# Substitutions in a minibinder against a bacterial DUF3293 protein

The target was a bacterial protein containing a DUF3293 domain, and the binder was a 94-residue minibinder.

Target sequence, which may be one domain of the full protein: MRQLDQEQLLGAYRATRYVIRPHASTDGVEQVLRVGRLHPSLDAALAARGHREWAFLTAWNPGSRPRSKEENQRAQERLVSQLIAGGWGVAPAIGEAEDGSWSEQSLFVPGLPRADAERFGRAHGQVAVLVGRVGGPAELLFCSHAPAP

Starting binder: MEIEITEERLKEIFGPVYENFLKEEGETLRKVIKKYKEGKIEEMSNEEMSVYGYVKVFLYIFLHFKLGVPMENEELYEEVFKKVLDKLKKVLNR

Modelled complex:
């Protein structure tokens, strides 16, 4: 399977709902993020907790190649362990298509610097991760990485 | 291992989202528990996988930060996960 070209990938990311599931870090409220949009409710919750930035990561389907749910779940649990061991809190999240045709378990990580977000994404074979500063729009951060085989 | 899972413990694990989680996701959670016990993880829907992952994340945070369980002790994490699912099933069925 070949990777999508950059234009198709950008289109797919823009059509993605980045859903933060209810968690203490978001005052128990689900938040839906979109590439290029501002999220004032999330910003307020993060600022109240002293965070200035955040990341939205997954370990599912490295290289955008489908894998079994068990393989993806093992990879995701490794990512959770790495973040927790590094001292980061994590909130459960989902990246999903607007039309519901696919979804990937994900993690929302308040306070994760974008350099660390890029490093985790690259280590887990991701083409891009979603990041943001409190008060700024959600941004795609492309990982500097050779394509997965 | 000797971590007992009472409903009070479930409230500690999930924190303030506990009651709403059970209310909003209870039916999906029943399906997750059944499929997990039957070894049918590959048959979970996207919604079921999301609930499965949700429970796992809360548990991992609890075991590591509140109980100090080393992340390397994967066997204990899985053992407690099974106990959490068993207790959730009992709570849902009352």
């Amino acid at each position: 399977m070949r990777q999508l070209d950059q234009e198709q990938l950008l289109g797919a990311y823009r059509a993605t709902r980045y859903v933060i599931r209810p968690h203490a870090s978001t005052d128990g409220v689900e938040q839906v993020l979109r590439v290029g949009r501002l999220h004032p409710s999330l910003d307020a919750a993060l600022a109240a907790r002293g965070h200035r930035e955040w990341a939205f990561l997954t370990a599912w389907n490295p290289g955008s190649r489908p894998r079994s749910k068990e393989e993806n779940q093992r990879a995701q649990e490794r990512l959770v362990s790495q973040l927790i061991a590094g001292g980061w809190g994590v909130a459960p999240a989902i990246g999903e298509a607007e039309d519901g045709s696919w979804s990937e378990q994900s993690l929302f990580v308040p306070g994760l610097p974008r350099a660390d977000a890029e490093r985790f994404g690259r280590a887990h074979g991701q083409v891009a991760v979603l990041v943001g500063r409190v008060g700024g729009p959600a941004e795609l951060l492309f990982c500097s990485h050779a394509p997965a085989p | 291992m000797e971590i007992e899972i009472t409903e009070e413990r479930l409230k500690e694990i999930f924190g303030p989202v506990y009651e709403n989680f059970l209310k909003e996701e209870g039916e999906t959670l029943r399906k997750v528990i059944k499929k997990y016990k039957e070894g049918k993880i590959e048959e979970m829907s996207n919604e079921e996988m999301s609930v499965y992952g949700y429970v796992k994340v809360f548990l991992y945070i609890f075991l590591h930060f509140k109980l100090g369980v080393p992340m390397e002790n994967e066997e204990l994490y899985e053992e407690v996960f099974k106990k959490v699912l068993d207790k959730l099933k009992k709570v849902l069925n009352r």

The site on the target spanned a helical stretch from K69 to A85, strand residues including P92, I94, S103 and Q105, and loop residues including R21 to A24, W60 and V90. The binder addressed it mainly through its third helix and the loop leading into it.

Every structure and binding outcome here was predicted by computer, and none was measured. Each trial was made on, and compared with, the best design up to that point, called the baseline.

## Trial 1: H64L

The binder was changed by H64L, and predicted binding was severely impaired. Binder H64, in the third helix, had rested against target I84. Leucine would seem a natural partner for isoleucine, yet the variant could not be placed reliably on the target. The flat shape or polarity of the histidine ring may have mattered more than added hydrophobicity.

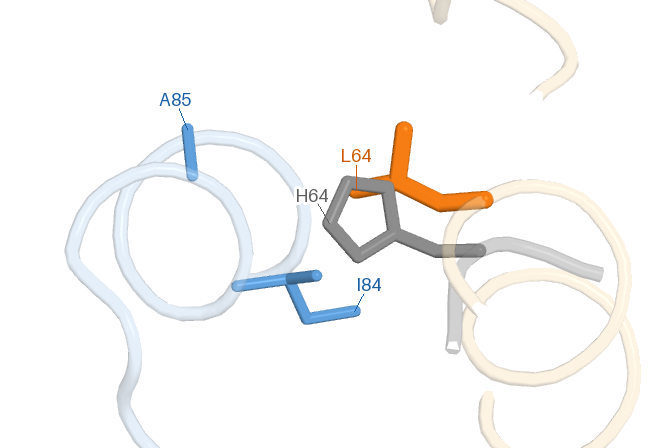
H64L near target I84 and A85, with the old side chain in gray, the new one in orange and target residues in blue. Only one of the repeated predictions is pictured each time, with dashes for its possible hydrogen bonds; the text follows the consensus of the predictions, so the two can differ.

## Trial 2: M49Y

With M49Y in place, the target was predicted to be engaged far worse than by the baseline. Binder M49, early in the third helix, had lain against target W60 and K69, with a backbone hydrogen bond to Q105. Tyrosine gave no dependable complex, possibly because a rigid ring could not follow the path of a slender, flexible methionine.

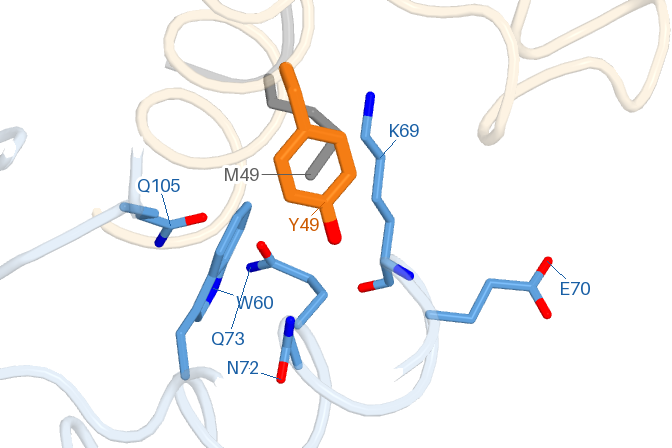
M49Y with target W60, K69, E70, N72, Q73 and Q105.

## Trial 3: F65V

When F65V was made, the binder's predicted affinity climbed. Binder F65, late in the third helix, had leaned on target I84. Valine only grazed that residue, while binder M71 gained contact with it. Removing the ring may have let the neighboring loop settle against the target helix. F65V was carried into the baseline.

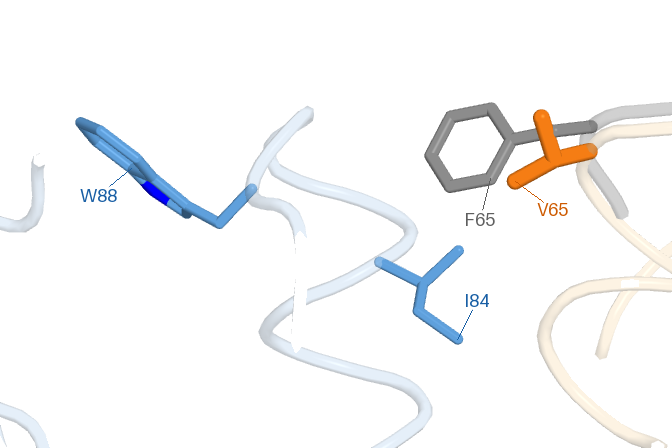
F65V beside target I84 and W88.

## Trial 4: E25D

In the modelled complex, the E25D variant bound less favorably than the baseline. Binder E25, in the second helix, had formed a salt bridge with target R21, and aspartate kept it. The contacts therefore did not explain the loss, although a side chain one carbon shorter might have reached the arginine with poorer geometry.

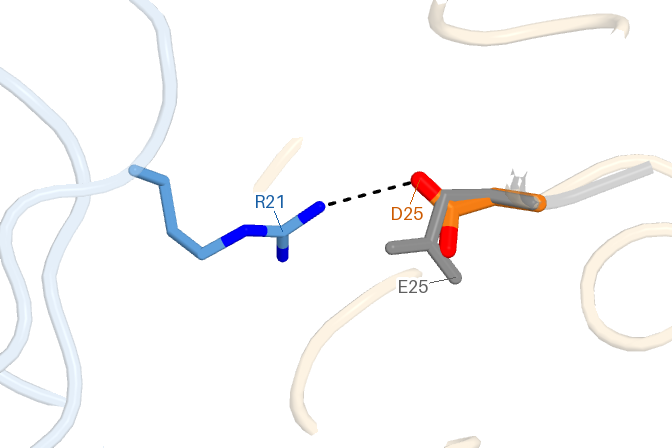
E25D and target R21.

## Trial 5: V57M

The V57M substitution weakened predicted binding. Binder V57, midway along the third helix, had sat against target P92. Methionine kept that contact and reached L107 as well, but binder Y60 lost its packing on target V80, and binder M71 lost target I84. The longer side chain may have propped the helix away from its other partners.

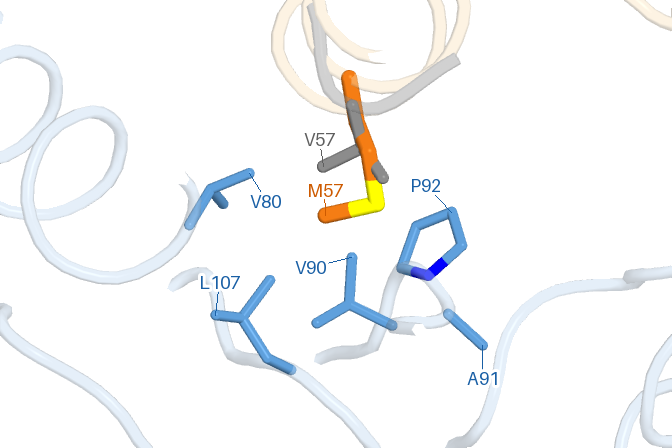
V57M among target V80, V90, A91, P92 and L107.

## Trial 6: S50W

With S50W, modelled engagement of the target was much poorer than the baseline's. Binder S50, in the third helix, had hydrogen-bonded to target R21 and nestled against I94. No trustworthy binding arrangement emerged for tryptophan, which removed the hydroxyl and probably needed more room than this spot offered.

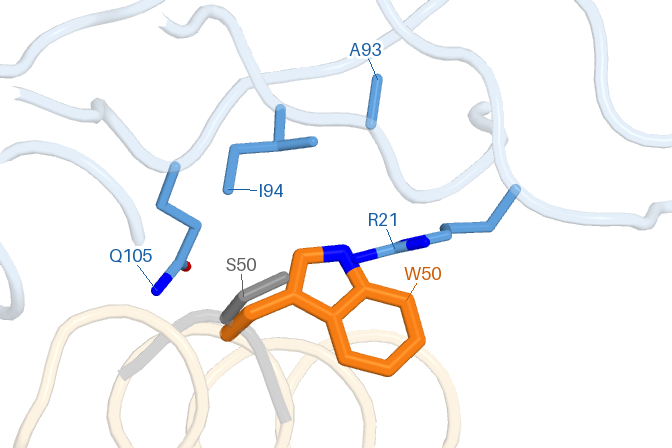
S50W with target R21, A93, I94 and Q105.

## Trial 7: P16E

Once P16E was made, computed affinity rose. Binder P16, in the loop just before the second helix, had made no consistent contact with the target. Glutamate lay against target A24 and hydrogen-bonded to the backbone of G28. The gain could have come from that extra reach, from releasing proline's backbone constraint, or from both. P16E joined F65V in the baseline.

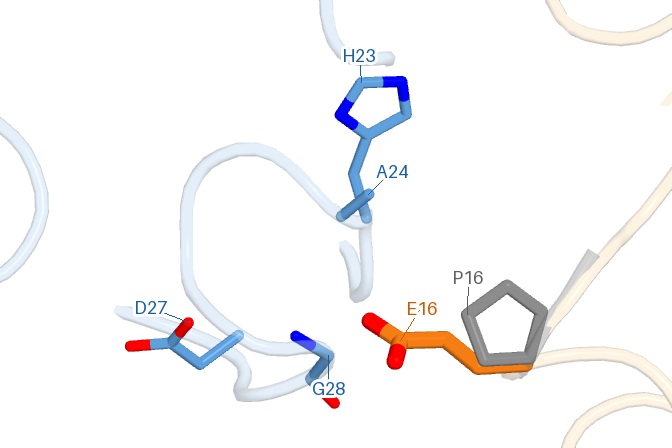
P16E near target H23, A24, D27 and G28.

## Trial 8: M44A

In simulations, the M44A variant bound far less favorably than the baseline. Binder M44, in the loop before the third helix, had made a backbone hydrogen bond to target K69. Alanine retained it, but binder I41 lost contact with target E70. Methionine may have been supporting the shape of the loop, so a residue bonding through its backbone could still need its side chain.

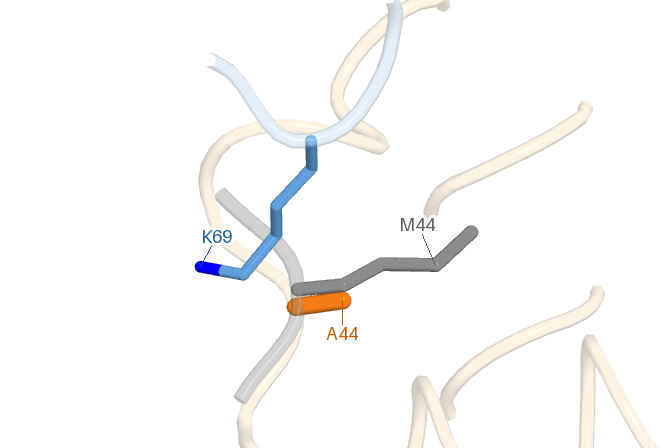
M44A beside target K69.

## Trial 9: I61S

Changing the binder by I61S had little net effect on predicted binding. Binder I61, in the third helix, had pressed against target V90, whereas serine merely brushed V90 and I84. Meanwhile, binder V57 picked up V90, binder M49 reached target Q73, and binder V17 contacted target H23. These gains may have offset the lost bulk. The baseline kept isoleucine.

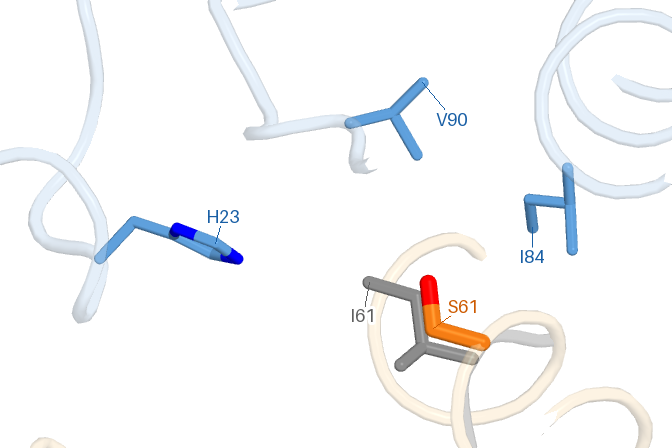
I61S with target H23, I84 and V90.

## Trial 10: M49K

With M49K in place, the target was engaged far less well in the prediction. Methionine's contacts with target W60, K69 and Q105 gave way to an uncertain placement of the binder. Lysine is similarly long and flexible, but it would put a positive charge near target K69, in a space that seemed to suit a nonpolar chain.

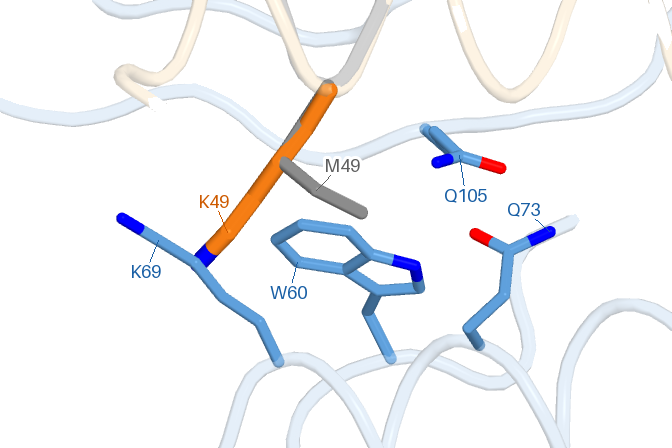
M49K laid onto the earlier design's pose, with target W60, K69, Q73 and Q105.

## Trial 11: E25D

When E25D was tried on the baseline that now included P16E, predicted affinity slipped again. The salt bridge to target R21 survived, and binder V17 gained contact with target H23, so the contacts still offered no clear cause. The same result on two backgrounds strengthened the case for glutamate's extra length.

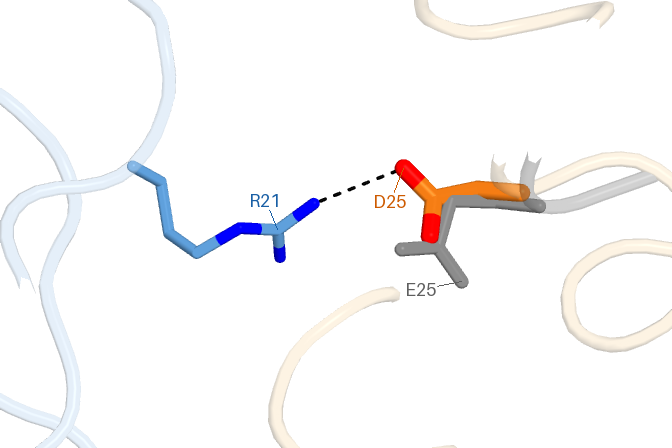
E25D next to target R21.

## Trial 12: I3V/E16I/I61A

The I3V/E16I/I61A variant was modelled to bind more favorably than the baseline. Binder position 3, near the N-terminus, had no lasting target contact with either residue. I16 gave up glutamate's hydrogen bond to target G28 but lay against A24 and D27. A61 lost isoleucine's contact with target V90 and only skimmed I84.

Elsewhere, binder E42 and N46 gained hydrogen bonds to target S68 and S103, respectively, and binder V17 contacted target H23. The binder may have seated better as a whole, but no single substitution could be credited. All three were carried into the baseline.

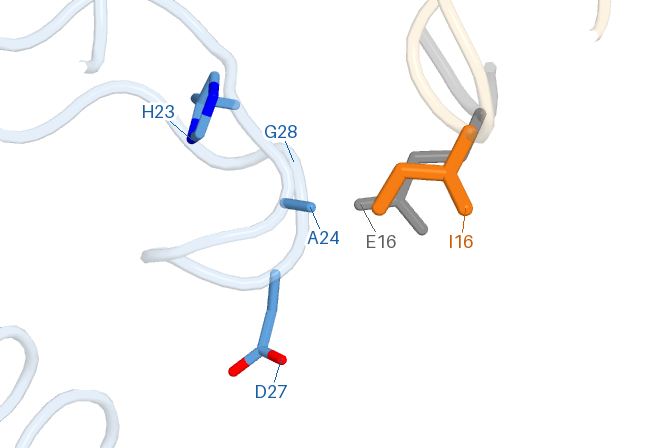
E16I with target H23, A24, D27 and G28.

## Trial 13: N46D

The N46D substitution left predicted binding about the same. Binder N46, at the start of the third helix, had both packed against and hydrogen-bonded to target S103. Aspartate lost the packing but kept the bond, consistent with either residue being able to accept a hydrogen bond from serine. Asparagine stayed in the baseline.

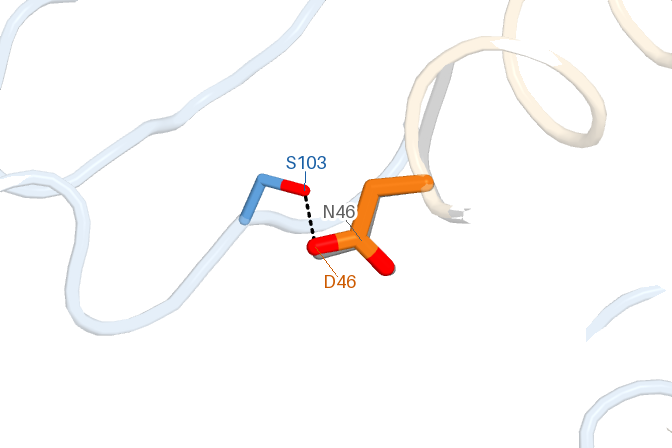
N46D and target S103.

## Trial 14: V3I/I16D/M71L

With V3I/I16D/M71L in place, the target was expected to be engaged about as well as by the baseline. Binder position 3 still made no regular contact, and D16 lost isoleucine's contacts with target A24 and D27. In the loop after the third helix, binder L71 kept methionine's contact with target S81 and traded I84 for A85.

The hydrogen bonds from binder E42 to target S68 and binder N46 to target S103 also disappeared. Either these contacts were worth little or opposing effects cancelled. The set was not retained.

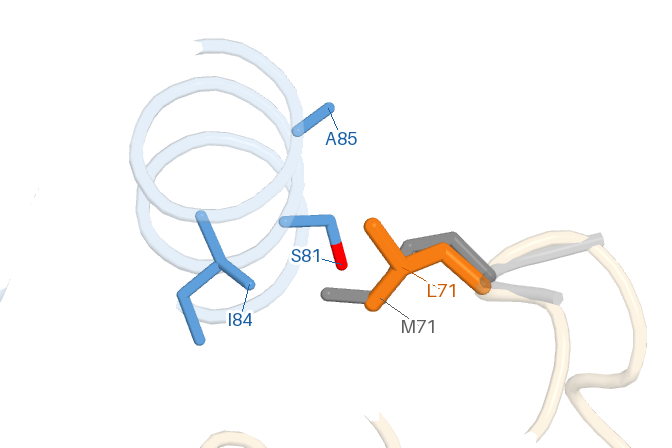
M71L beside target S81, I84 and A85.

## Trial 15: M49N

When M49N was made, predicted affinity fell sharply. In this baseline, binder M49 lay against target W60, K69 and Q73 and kept its backbone bond to Q105. Asparagine yielded no reliable complex. Being short and polar, it probably could not replace methionine's nonpolar contact with the tryptophan ring and the lysine's carbon chain.

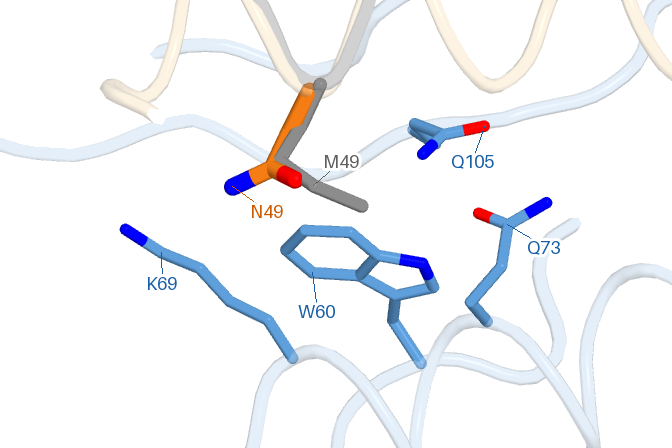
M49N superimposed on the earlier design's pose, with target W60, K69, Q73 and Q105.

## Trial 16: Y60H

In simulations, the Y60H variant bound about as favorably as the baseline. Binder Y60, in the third helix, had covered target E77 and V80 and hydrogen-bonded to E77. Histidine preserved the packing without the bond, suggesting that the ring mattered more than the hydroxyl.

Binder Y54 gained packing on target P22, while binder M49 lost target Q73 and the hydrogen bonds to target S68 and S103 dropped out. The baseline kept tyrosine.

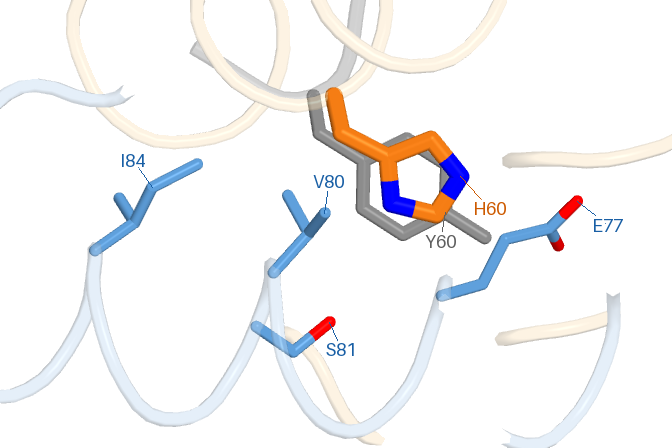
Y60H with target E77, V80, S81 and I84.

## Trial 17: I16L/M49S/A61I

The binder was changed by I16L/M49S/A61I, and a large loss of predicted binding followed. Binder I16 had contacted target A24 and D27, M49 had sat among target W60, K69 and Q73, and A61 had grazed target I84. The variant's position was too uncertain to assign new contacts. M49S was the likeliest cause, given the other results at that position, but this trial did not isolate it.

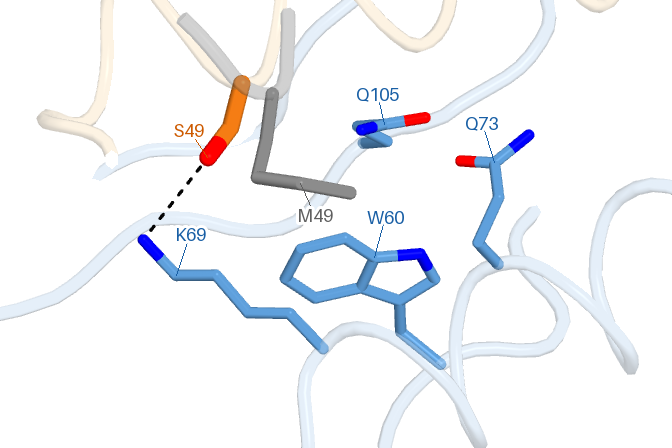
M49S with target W60, K69, Q73 and Q105.

## The best design

The best design came from trial 12 and differed from the start by I3V/P16I/I61A/F65V. It was predicted to bind far better than the starting binder, with a confidently modelled interface.

Final sequence: MEVEITEERLKEIFGIVYENFLKEEGETLRKVIKKYKEGKIEEMSNEEMSVYGYVKVFLYAFLHVKLGVPMENEELYEEVFKKVLDKLKKVLNR

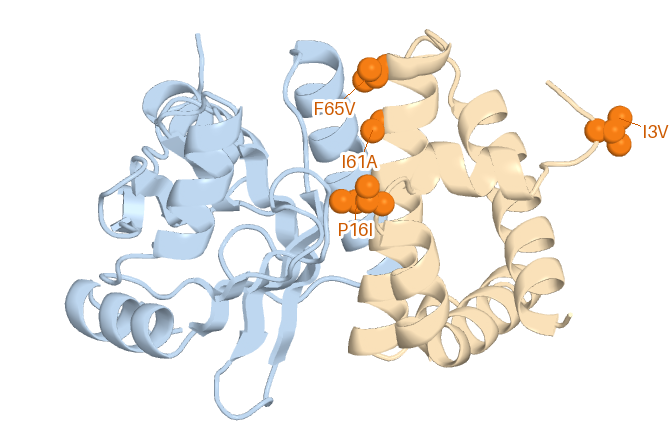
The whole final complex, with the target in pale blue, the binder in pale orange and side chains that differ from the start as orange spheres.

## What this target wants from a binder

The predictions favored a flexible, nonpolar methionine at binder position 49, against target W60, K69 and Q73, over aromatic, charged or short polar replacements. They also favored small S50 beside target R21 and I94, histidine at 64 against target I84, and M44 in the preceding loop. Tryptophan at 50, leucine at 64 and alanine at 44 were all very costly. Glutamate was preferred to aspartate at 25, opposite target R21.

Binder Y52, Y54, K56 and F58 also lined the interface, with K56 forming a salt bridge to target E77, but they were never varied.

Near target P92, V90 and I84, the predictions favored modest bulk: valine over methionine at binder 57 and over phenylalanine at 65, with small residues tolerated at 61. Binder 46 accepted asparagine or aspartate, and 60 accepted tyrosine or histidine. At 16, glutamate beat proline and isoleucine appeared in the best design, though no particular contact there proved essential. Overall, the predictions favored keeping the close fit around binder positions 44, 49, 50 and 64, and avoiding added bulk that gains one contact at the expense of others.